A nanobody against an archaeal flavodoxin domain

A lysine stands on a strand in the middle of this binding site, offering both a long, greasy stem and a positively charged tip. It belongs to the target, a flavodoxin domain-containing protein from unclassified Euryarchaeota, of which the sequence here may be a single domain. The binder is a nanobody. Every structure and binding effect described here is computed, and none is measured.

Target sequence: MKTLIVYDSKHGSTEKICNWIKEGIGDADICNVNNVSSLNYDLILVGSPIYFGKPLKSVISFLDDKRDELKNKRIIPFVVCIRNGKKYLSKLKKFIPNAEDGKIFRGRFLFHKLNKEECINFGRMMK

Starting nanobody sequence: QVQLVESGGGPVEAGGSLRLSCAASGRTDDILAMAWFRQAPGKEREFLSVLNWLNGSTSIADSVKGRFTMSRDPAKITVYLQMNGLKPEDTAVYYCAASDWFNRRYFPNQNQYKDWGQGTQVTVSS

In silico complex, binder last:
Amino acid sequence: MKTLIVYDSKHGSTEKICNWIKEGIGDADICNVNNVSSLNYDLILVGSPIYFGKPLKSVISFLDDKRDELKNKRIIPFVVCIRNGKKYLSKLKKFIPNAEDGKIFRGRFLFHKLNKEECINFGRMMK
Amino acid sequence: QVQLVESGGGPVEAGGSLRLSCAASGRTDDILAMAWFRQAPGKEREFLSVLNWLNGSTSIADSVKGRFTMSRDPAKITVYLQMNGLKPEDTAVYYCAASDWFNRRYFPNQNQYKDWGQGTQVTVSS
């Protein structure tokens, strides 16, 4: 199974999460949305943090621009946020045709840290 | 953290019906899936049903299809399992589970679910 993890990140938390997901998968490529050259993968994870109540515009633009190429792909969107994860995942999924799958990761806030083990275990389940 | 409380179990005669409830509280804004499992004495935990919280769709295991149905009340963050035509082999502890992950290929796998209720006993007499 050939996996691509596509993301953008503002302060590094989503990038860390992507690297831990890759650690769990093992053999996966990680690419910022601005650097994607090929979507020839069996599984594509698409991730965004939430700022100002929205996924990053760069991630939304990527999904919209690649809509026709993505429509027959297996895509798992995910969001990184402090709260309201269902709401924000729904906003991201509007740009992914027939997306049933999804994942919510808790972002860093005050004394709450990112959960490395959760991310690695999520990656292991993708194999 | 999500807390799950099952209710509605108890003794019932064969052919009867029960409706199980599972109320979720705590950090419910991250729930993407809620599921029902059961565990009969001496057996492994068995997947029964899952609800995709974003679109309300449900999937049900073939072993109980036609007899069991799953539904929800989104205002109460509660799911239900309507069980009809109950048989002695349905005797089990019934568990509610929740996840911040929905995956159409892995939802029968109990390892997808991070939060579990304590269970409610259903006992079907012949």
């Amino acid at each position: 199974m050939k996996t691509l993890i596509v993301y953008d990140s503002k302060h590094g938390s989503t990038e860390k999460i992507c690297n831990w997901i890759k650690e769990g998968i093992g053999d996966a490529d990680i690419c910022n949305v601005n650097n994607v050259s090929s979507l020839n993968y069996d599984l594509i994870l698409v991730g965004s943090p939430i700022y100002f109540g929205k996924p990053l515009k760069s991630v939304i633009s990527f999904l919209d621009d690649k809509r026709d190429e993505l429509k027959n792909k297996r895509i798992i969107p995910f969001v990184v946020c402090i709260r309201n994860g269902k709401k924000y995942l729904s906003k991201l999924k509007k740009f992914i045709p027939n997306a049933e799958d999804g994942k919510i990761f808790r972002g860093r806030f005050l004394f709450h840290k990112l959960n490395k083990e959760e991310c690695i275990n999520f990656g292991r389940m993708m194999k | 953290q999500v807390q799950l409380v099952e209710s509605g179990g108890g003794p019932v005669e064969a052919g009867g019906s029960l409706r199980l409830s599972c109320a979720a509280s705590g950090r419910t804004d991250d729930i993407l899936a809620m599921a029902w499992f059961r565990q009969a004495p001496g057996k492994e935990r068995e997947f029964l049903s899952v609800l995709n919280w974003l679109n309300g769709s449900t999937s049900i295991a073939d072993s109980v299809k036609g007899r069991f149905t799953m539904s929800r009340d989104p205002a109460k963050i509660t799911v239900y399992l309507q069980m009809n035509g109950l048989k002695p082999e349905d005797t089990a502890v019934y568990y509610c589970a929740a996840s911040d992950w929905f995956n159409r290929r892995y939802f029968p796998n109990q390892n997808q679910y991070k939060d579990w209720g304590q269970g409610t006993q259903v006992t079907v007499s012949s």

Numbering runs sequentially along each chain and follows no antibody scheme. The central lysine is target Lys103. The nanobody's CDR1 loop lies along target residues 84 to 86 and reaches Ile104 and Arg106, while CDR2 meets the helix bearing Lys86 and Leu89. CDR3 follows the strand around Lys103 and extends to the helix bearing Glu118, Phe122 and Met125. Each variant is made from, and compared with, the best design so far, called the working design.

Leu32 to Glu, in CDR1, gives a large predicted loss. The leucine nestles against target Leu89, Gly102, Lys103 and Ile104, whereas the variant cannot be placed on the target with confidence. A carboxylate is costly to bury among such nonpolar surfaces, which probably outweighs any attraction to the lysine.

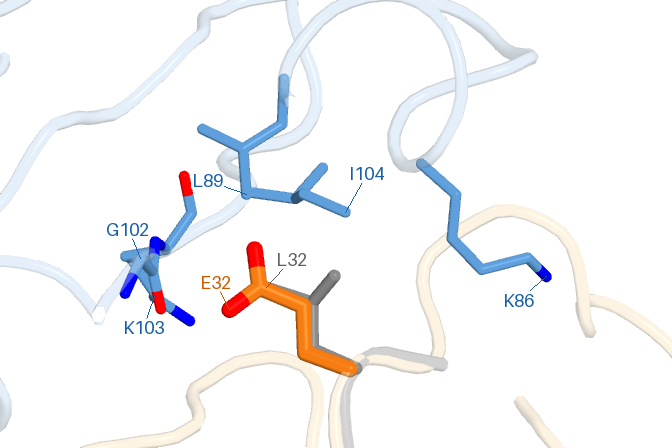
Leu32 to Glu overlaid on the earlier pose, with the old side chain gray, the new one orange, and target residues including Leu89, Lys103 and Ile104 blue. Each close-up shows one of several predicted models, with close polar atoms joined by dashes; the text goes by what most predictions agree on, which may be fewer bonds.

Combining Leu32 to Phe with the CDR3 substitutions Asp100 to Lys and Tyr106 to Val is predicted to impair binding severely. No reliable binding mode emerges. In the working design, Asp100 forms a salt bridge with target Lys103, and Tyr106 hydrogen-bonds to the backbone of target Lys127. Charge reversal, crowding at position 32 and the loss of that hydrogen bond are all plausible causes, but they cannot be separated here.

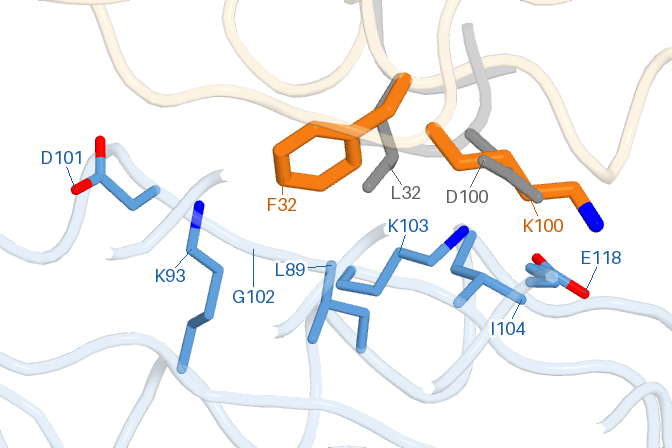
Leu32 to Phe and Asp100 to Lys overlaid on the earlier pose, near target Leu89, Lys103, Ile104 and Glu118.

Thr28 to Phe and Asp30 to Tyr in CDR1, together with Tyr106 to Phe, are predicted to be damaging. Position 28 keeps its backbone hydrogen bond to target Lys86. Position 30 gives up a salt bridge with target Arg106 and a hydrogen bond to the Gly85 backbone; the tyrosine instead bonds to the backbone of Cys81 and Ile82 and rests against Ile104 and Arg106. Binder Phe106 touches target Met125 but lacks the bond to Lys127. With so many exchanges, no single substitution can be blamed.

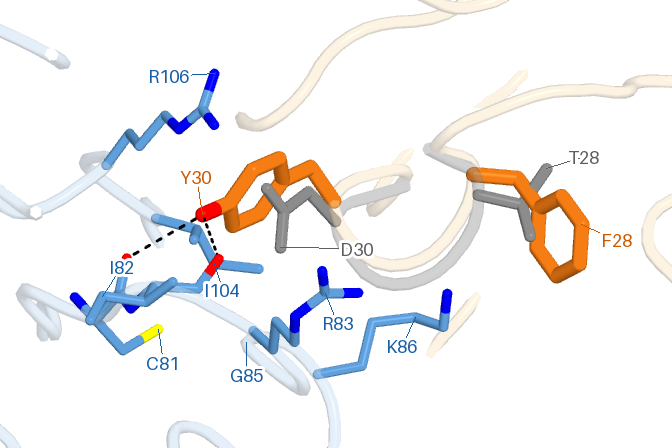
Asp30 to Tyr and Thr28 to Phe, with target Cys81, Ile82, Lys86, Ile104 and Arg106.

Arg104 to Glu, in CDR3, leaves predicted binding about the same. Both residues hydrogen-bond to target Asp101 through their backbone, which may explain the tolerance. The glutamate sits near the like charges of target Glu100 and Asp101, a cost perhaps offset by new hydrogen bonds from binder Asn52 and Asn55 to Glu100. The working design keeps its arginine.

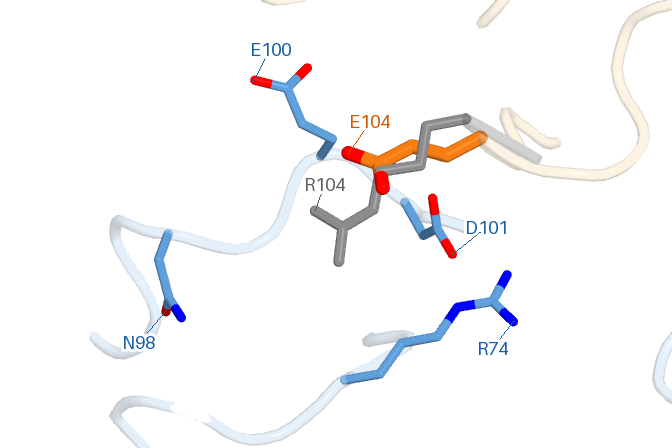
Arg104 to Glu, with target Arg74, Glu100 and Asp101.

A large predicted loss follows from Asn52 to Ile and Leu54 to Arg in CDR2, made with Tyr106 to Ala. Asn52 had bonded to the backbone of target Glu100, and Leu54 had lain against target Lys86, Leu89 and Lys93. The variant's placement is too uncertain to read contacts from. An arginine between lysines could be repelled, although the other substitutions also remove hydrogen-bonding groups.

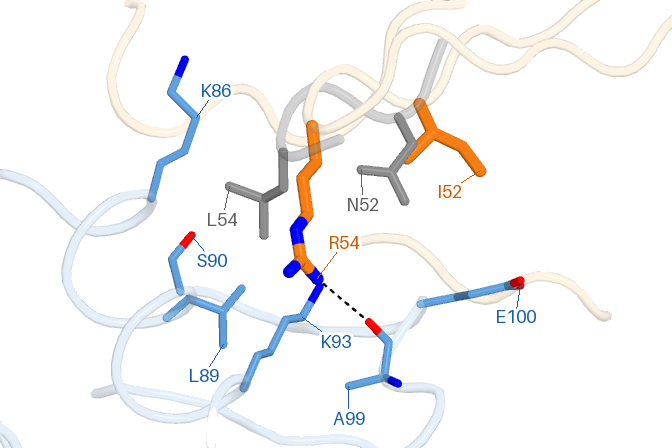
Leu54 to Arg and Asn52 to Ile, with target Lys86, Leu89, Lys93 and Glu100.

Asp30 to Phe is predicted to improve binding. The salt bridge to target Arg106 and the hydrogen bond to Gly85 disappear, but the ring fits against Cys81, Ile82, Arg83, Gly85, Ile104 and Arg106. Binder Asp29 also gains a main-chain hydrogen bond with Gly85. Filling this recess seems worth more than the charge pair. Tyrosine may have fared differently because of its hydroxyl or its accompanying substitutions. Phe30 enters the working design.

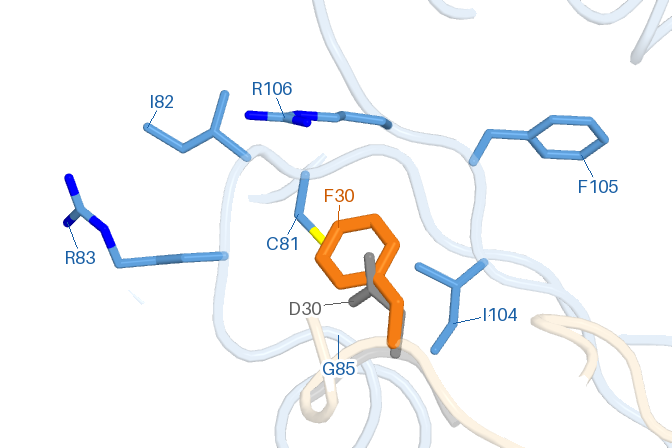
Asp30 to Phe, with target Cys81, Ile82, Arg83, Gly85, Ile104 and Arg106.

Leu32 to Met is predicted to be severely damaging. Methionine still reaches target Leu89, Gly102 and Ile104 but misses Lys103. Nearby, binder Phe30 loses touch with target Gly85, and binder Leu54 with target Lys86. These shifts are modest for so large an effect, but they suggest that leucine's branched shape matters as well as its hydrophobicity.

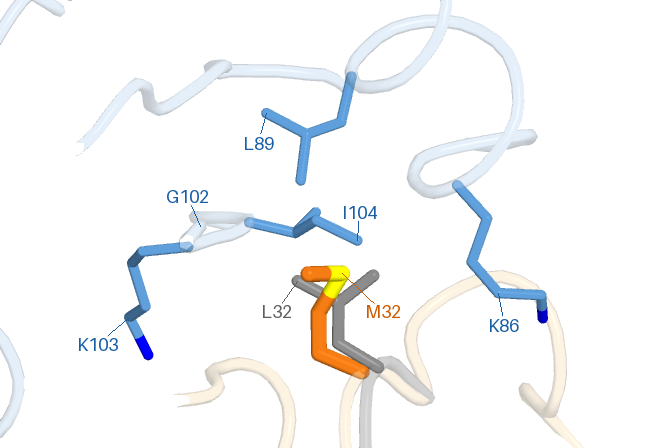
Leu32 to Met, with target Lys86, Leu89, Gly102, Lys103 and Ile104.

Three CDR3 substitutions, Phe102 to Trp, Asn103 to Ser and Tyr106 to Lys, together bring a predicted gain. Trp102 keeps the main-chain hydrogen bond with target Gly102 but leaves Glu100, which binder Arg104 now touches. Ser103 drops the asparagine's hydrogen bond to target Arg74 and only grazes Asp101. Tyr106, in the working design, contacts target Met125 and Met126 and bonds to the Met125 backbone; the lysine simply leans on Met125. These contacts do not explain the gain. All three substitutions are carried forward.

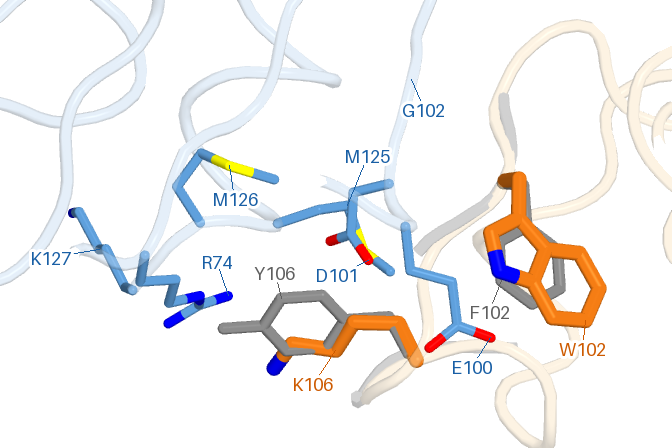
Tyr106 to Lys and Phe102 to Trp, with target Glu100, Gly102, Met125, Met126 and Lys127.

Reverting Lys106 to Tyr produces a large predicted loss. The lysine lies against target Met125, while the tyrosine variant yields no trustworthy arrangement of the two chains. Since earlier designs accommodate tyrosine here, its effect seems to depend on the neighboring substitutions at binder positions 102 and 103. Lysine stays.

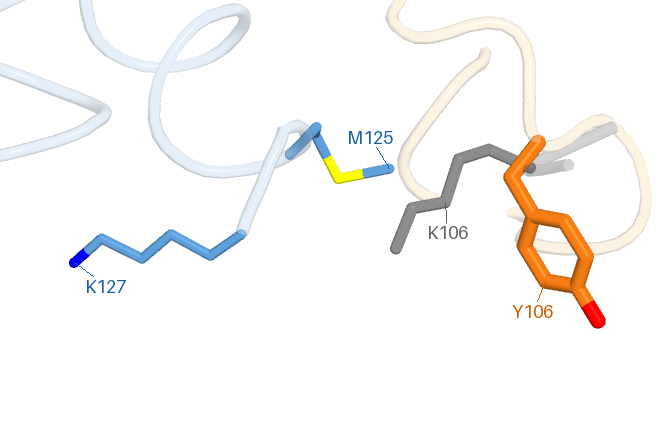
Lys106 to Tyr overlaid on the earlier pose, near target Met125 and Lys127.

The reversion Trp102 to Phe is predicted to be tolerated, with no clear change. Phenylalanine regains contact with target Glu100, and the main-chain bond with target Gly102 persists. Either ring appears to serve, suggesting that the earlier gain owes more to binder position 103, position 106 or both. The working design retains Trp102.

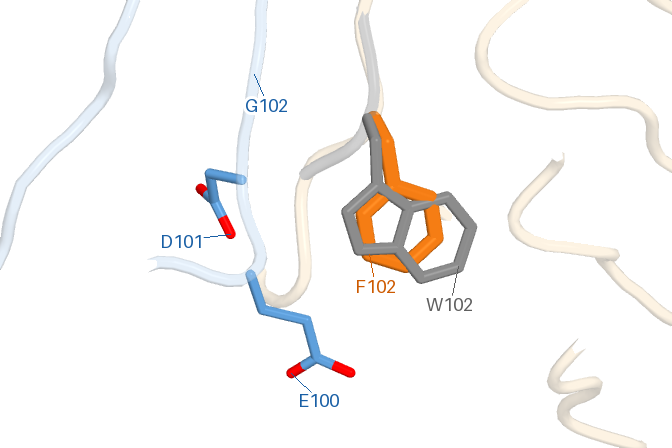
Trp102 to Phe, with target Glu100, Asp101 and Gly102.

Trp101 to Ile, in CDR3, is predicted to impair binding. The indole spans target Lys103, Phe122, Met125 and Met126, and the smaller isoleucine no longer reaches Met126. Binder Lys106, Asn109 and Asn111 also lose contact with Met125. The broad ring probably both covers this hydrophobic patch and helps hold the rest of the loop against the helix.

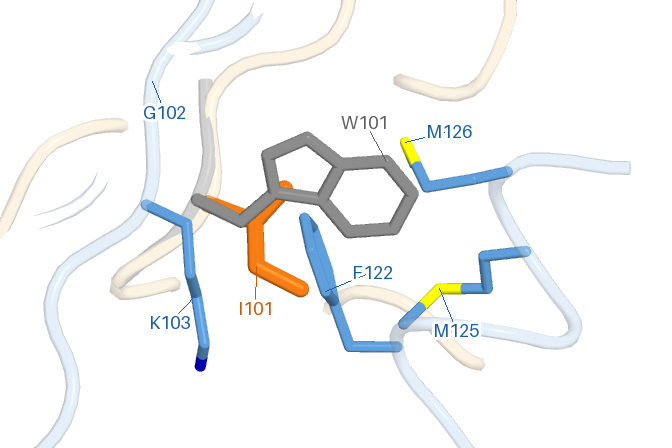
Trp101 to Ile, with target Lys103, Phe122, Met125 and Met126.

Gln112 to Leu, further along CDR3, is predicted to be advantageous. Both side chains only brush target Met125, so the contacts offer no clear reason. Leucine may suit the edge of the hydrophobic patch or help settle the loop, but that is conjecture. Leu112 joins the working design.

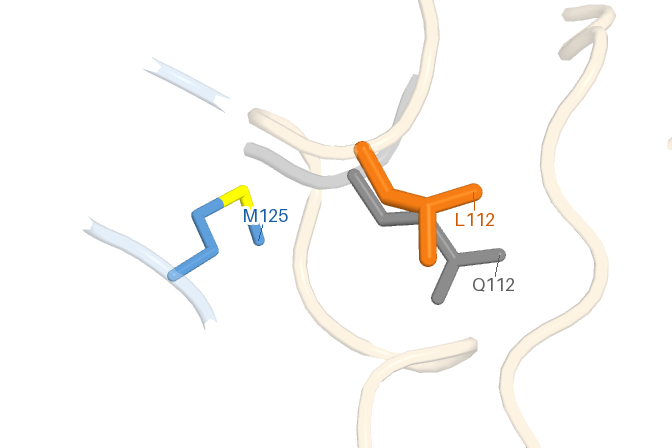
Gln112 to Leu, beside target Met125.

Phe30 to Gly, with Lys106 to Arg and Lys114 to Tyr in CDR3, gives a large predicted loss. Glycine vacates the recess, making only glancing contact with target Lys86 and Ile104, and binder Asp29 loses its main-chain bond with target Gly85. Tyr114 touches target Glu118 but cannot replace the lysine's salt bridge. The new arginine adds a hydrogen bond to the backbone of target Lys127. The empty recess and the broken charge pair are likely contributors, in unknown shares.

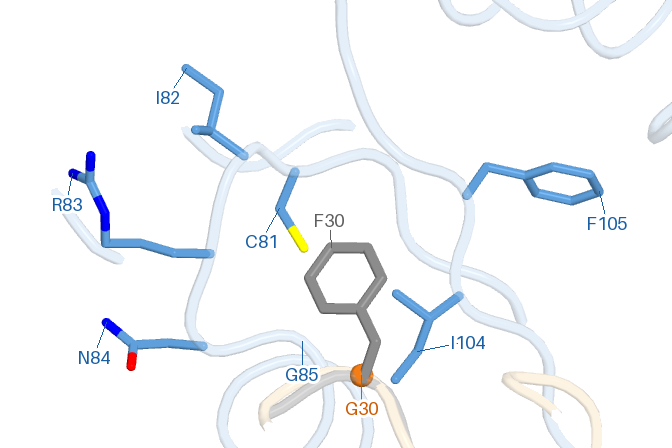
Phe30 to Gly, with target Cys81, Ile82, Arg83, Gly85 and Ile104.

Asp100 to Asn, Ser103 to Leu and Lys114 to Gly are together predicted to impair binding greatly. Asn100 keeps the main-chain bond with target Ile104 and hydrogen-bonds to Lys103 and Glu118, but the salt bridges from binder positions 100 and 114 are both gone. Leu103 finds target Ile76, Asp101 and Met126, while binder Trp101 loses Met126. Neutral hydrogen bonds may be a poor substitute for the charge pairs, or the leucine may displace the tryptophan.

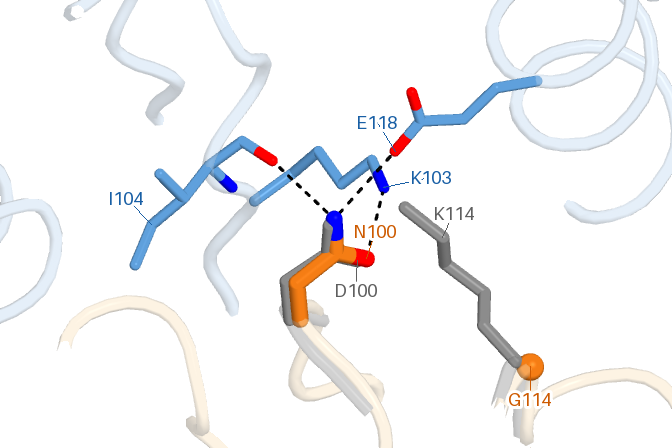
Asp100 to Asn and Lys114 to Gly, with target Lys103, Ile104 and Glu118.

A large predicted loss also accompanies Asp100 to Arg, Trp101 to Ile and Leu112 to Tyr. The modelled complex is too doubtful to supply new contacts. Isoleucine at 101 is already unfavorable alone, and arginine puts a positive charge where the aspartate paired with target Lys103, so the two may compound each other. The role of Tyr112 is unresolved.

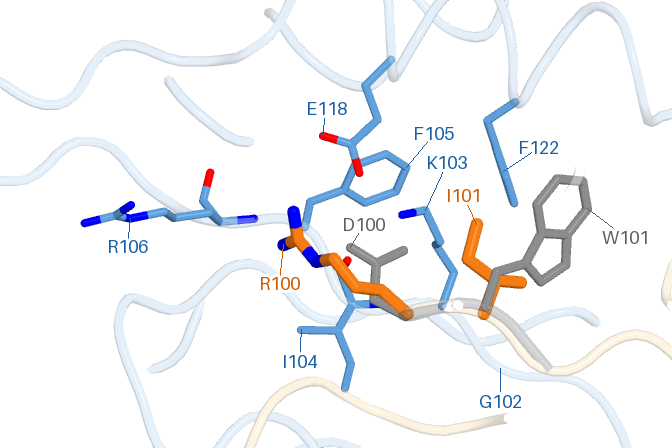
Trp101 to Ile and Asp100 to Arg overlaid on the earlier pose, near target Lys103, Ile104, Glu118 and Phe122.

Asp100 to Pro, on its own, is predicted to be highly damaging. The aspartate pairs with target Lys103 and shares a main-chain hydrogen bond with target Ile104, whereas proline makes no lasting contact. Proline lacks both a charge and a backbone NH, and it restricts the loop's shape, so it probably undoes both interactions at once.

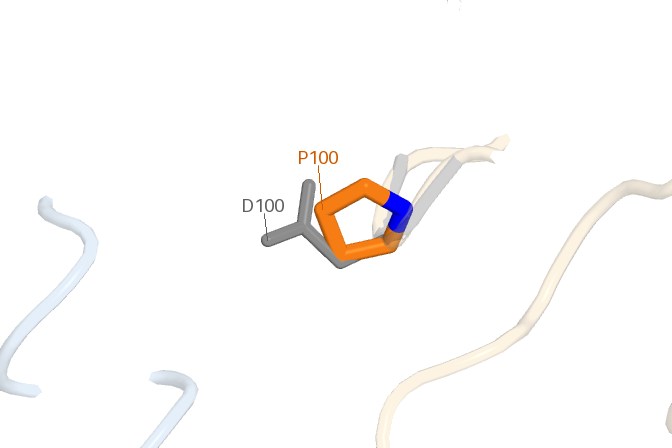
Asp100 to Pro, with the old binder overlaid on the new pose and no target residue near enough to draw.

Thr28 to Ile is predicted to be neutral. Threonine and isoleucine each hydrogen-bond to target Lys86 through the backbone, as phenylalanine did earlier, so the side chain seems to contribute little directly. The working design keeps Thr28.

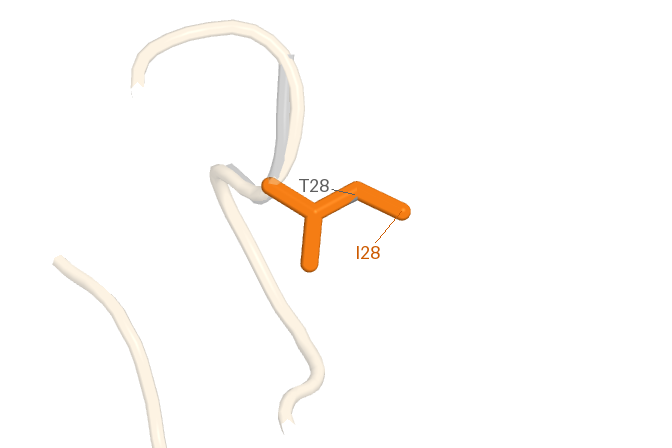
Thr28 to Ile, with no target residue near enough to draw.

The best design overall carries Asp30 to Phe, Phe102 to Trp, Asn103 to Ser, Tyr106 to Lys and Gln112 to Leu. It shows a large predicted gain over the starting nanobody, and its interface is modelled with confidence.

Final nanobody sequence: QVQLVESGGGPVEAGGSLRLSCAASGRTDFILAMAWFRQAPGKEREFLSVLNWLNGSTSIADSVKGRFTMSRDPAKITVYLQMNGLKPEDTAVYYCAASDWWSRRKFPNQNLYKDWGQGTQVTVSS

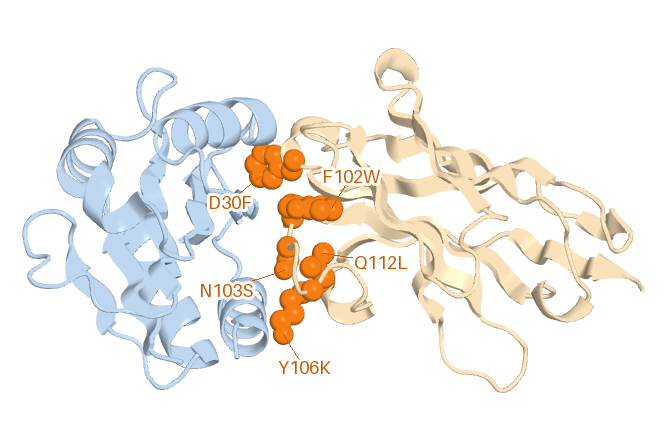
The final complex, with the target pale blue, the binder pale orange, and side chains that differ from the start as orange spheres.

The predictions favor a binder that fits three largely nonpolar spots on this target. Phenylalanine at position 30 fills the recess between target residues 81 to 85, Ile104 and Arg106. Leucine at 32 sits against target Leu89 and Ile104, where both glutamate and methionine are predicted to be very damaging. Tryptophan at 101 covers target Phe122, Met125 and Met126 better than the smaller isoleucine.

Around these, the predictions favor main-chain hydrogen bonds to target Gly85, Lys86, Gly102 and Ile104, and complementary charges: binder Asp100 opposite target Lys103, and binder Lys114 opposite target Glu118. The case for those charges rests mainly on combined substitutions. Near target Met125, lysine is preferred to tyrosine at binder position 106 in the final loop, and leucine to glutamine at 112, for reasons the contacts leave open. Binder positions 28, 102 and 104, which bond through their backbone, allow some freedom. The changes to avoid are burying a charge at 32, shrinking the rings at 30 or 101, and placing a proline or a positive charge at 100.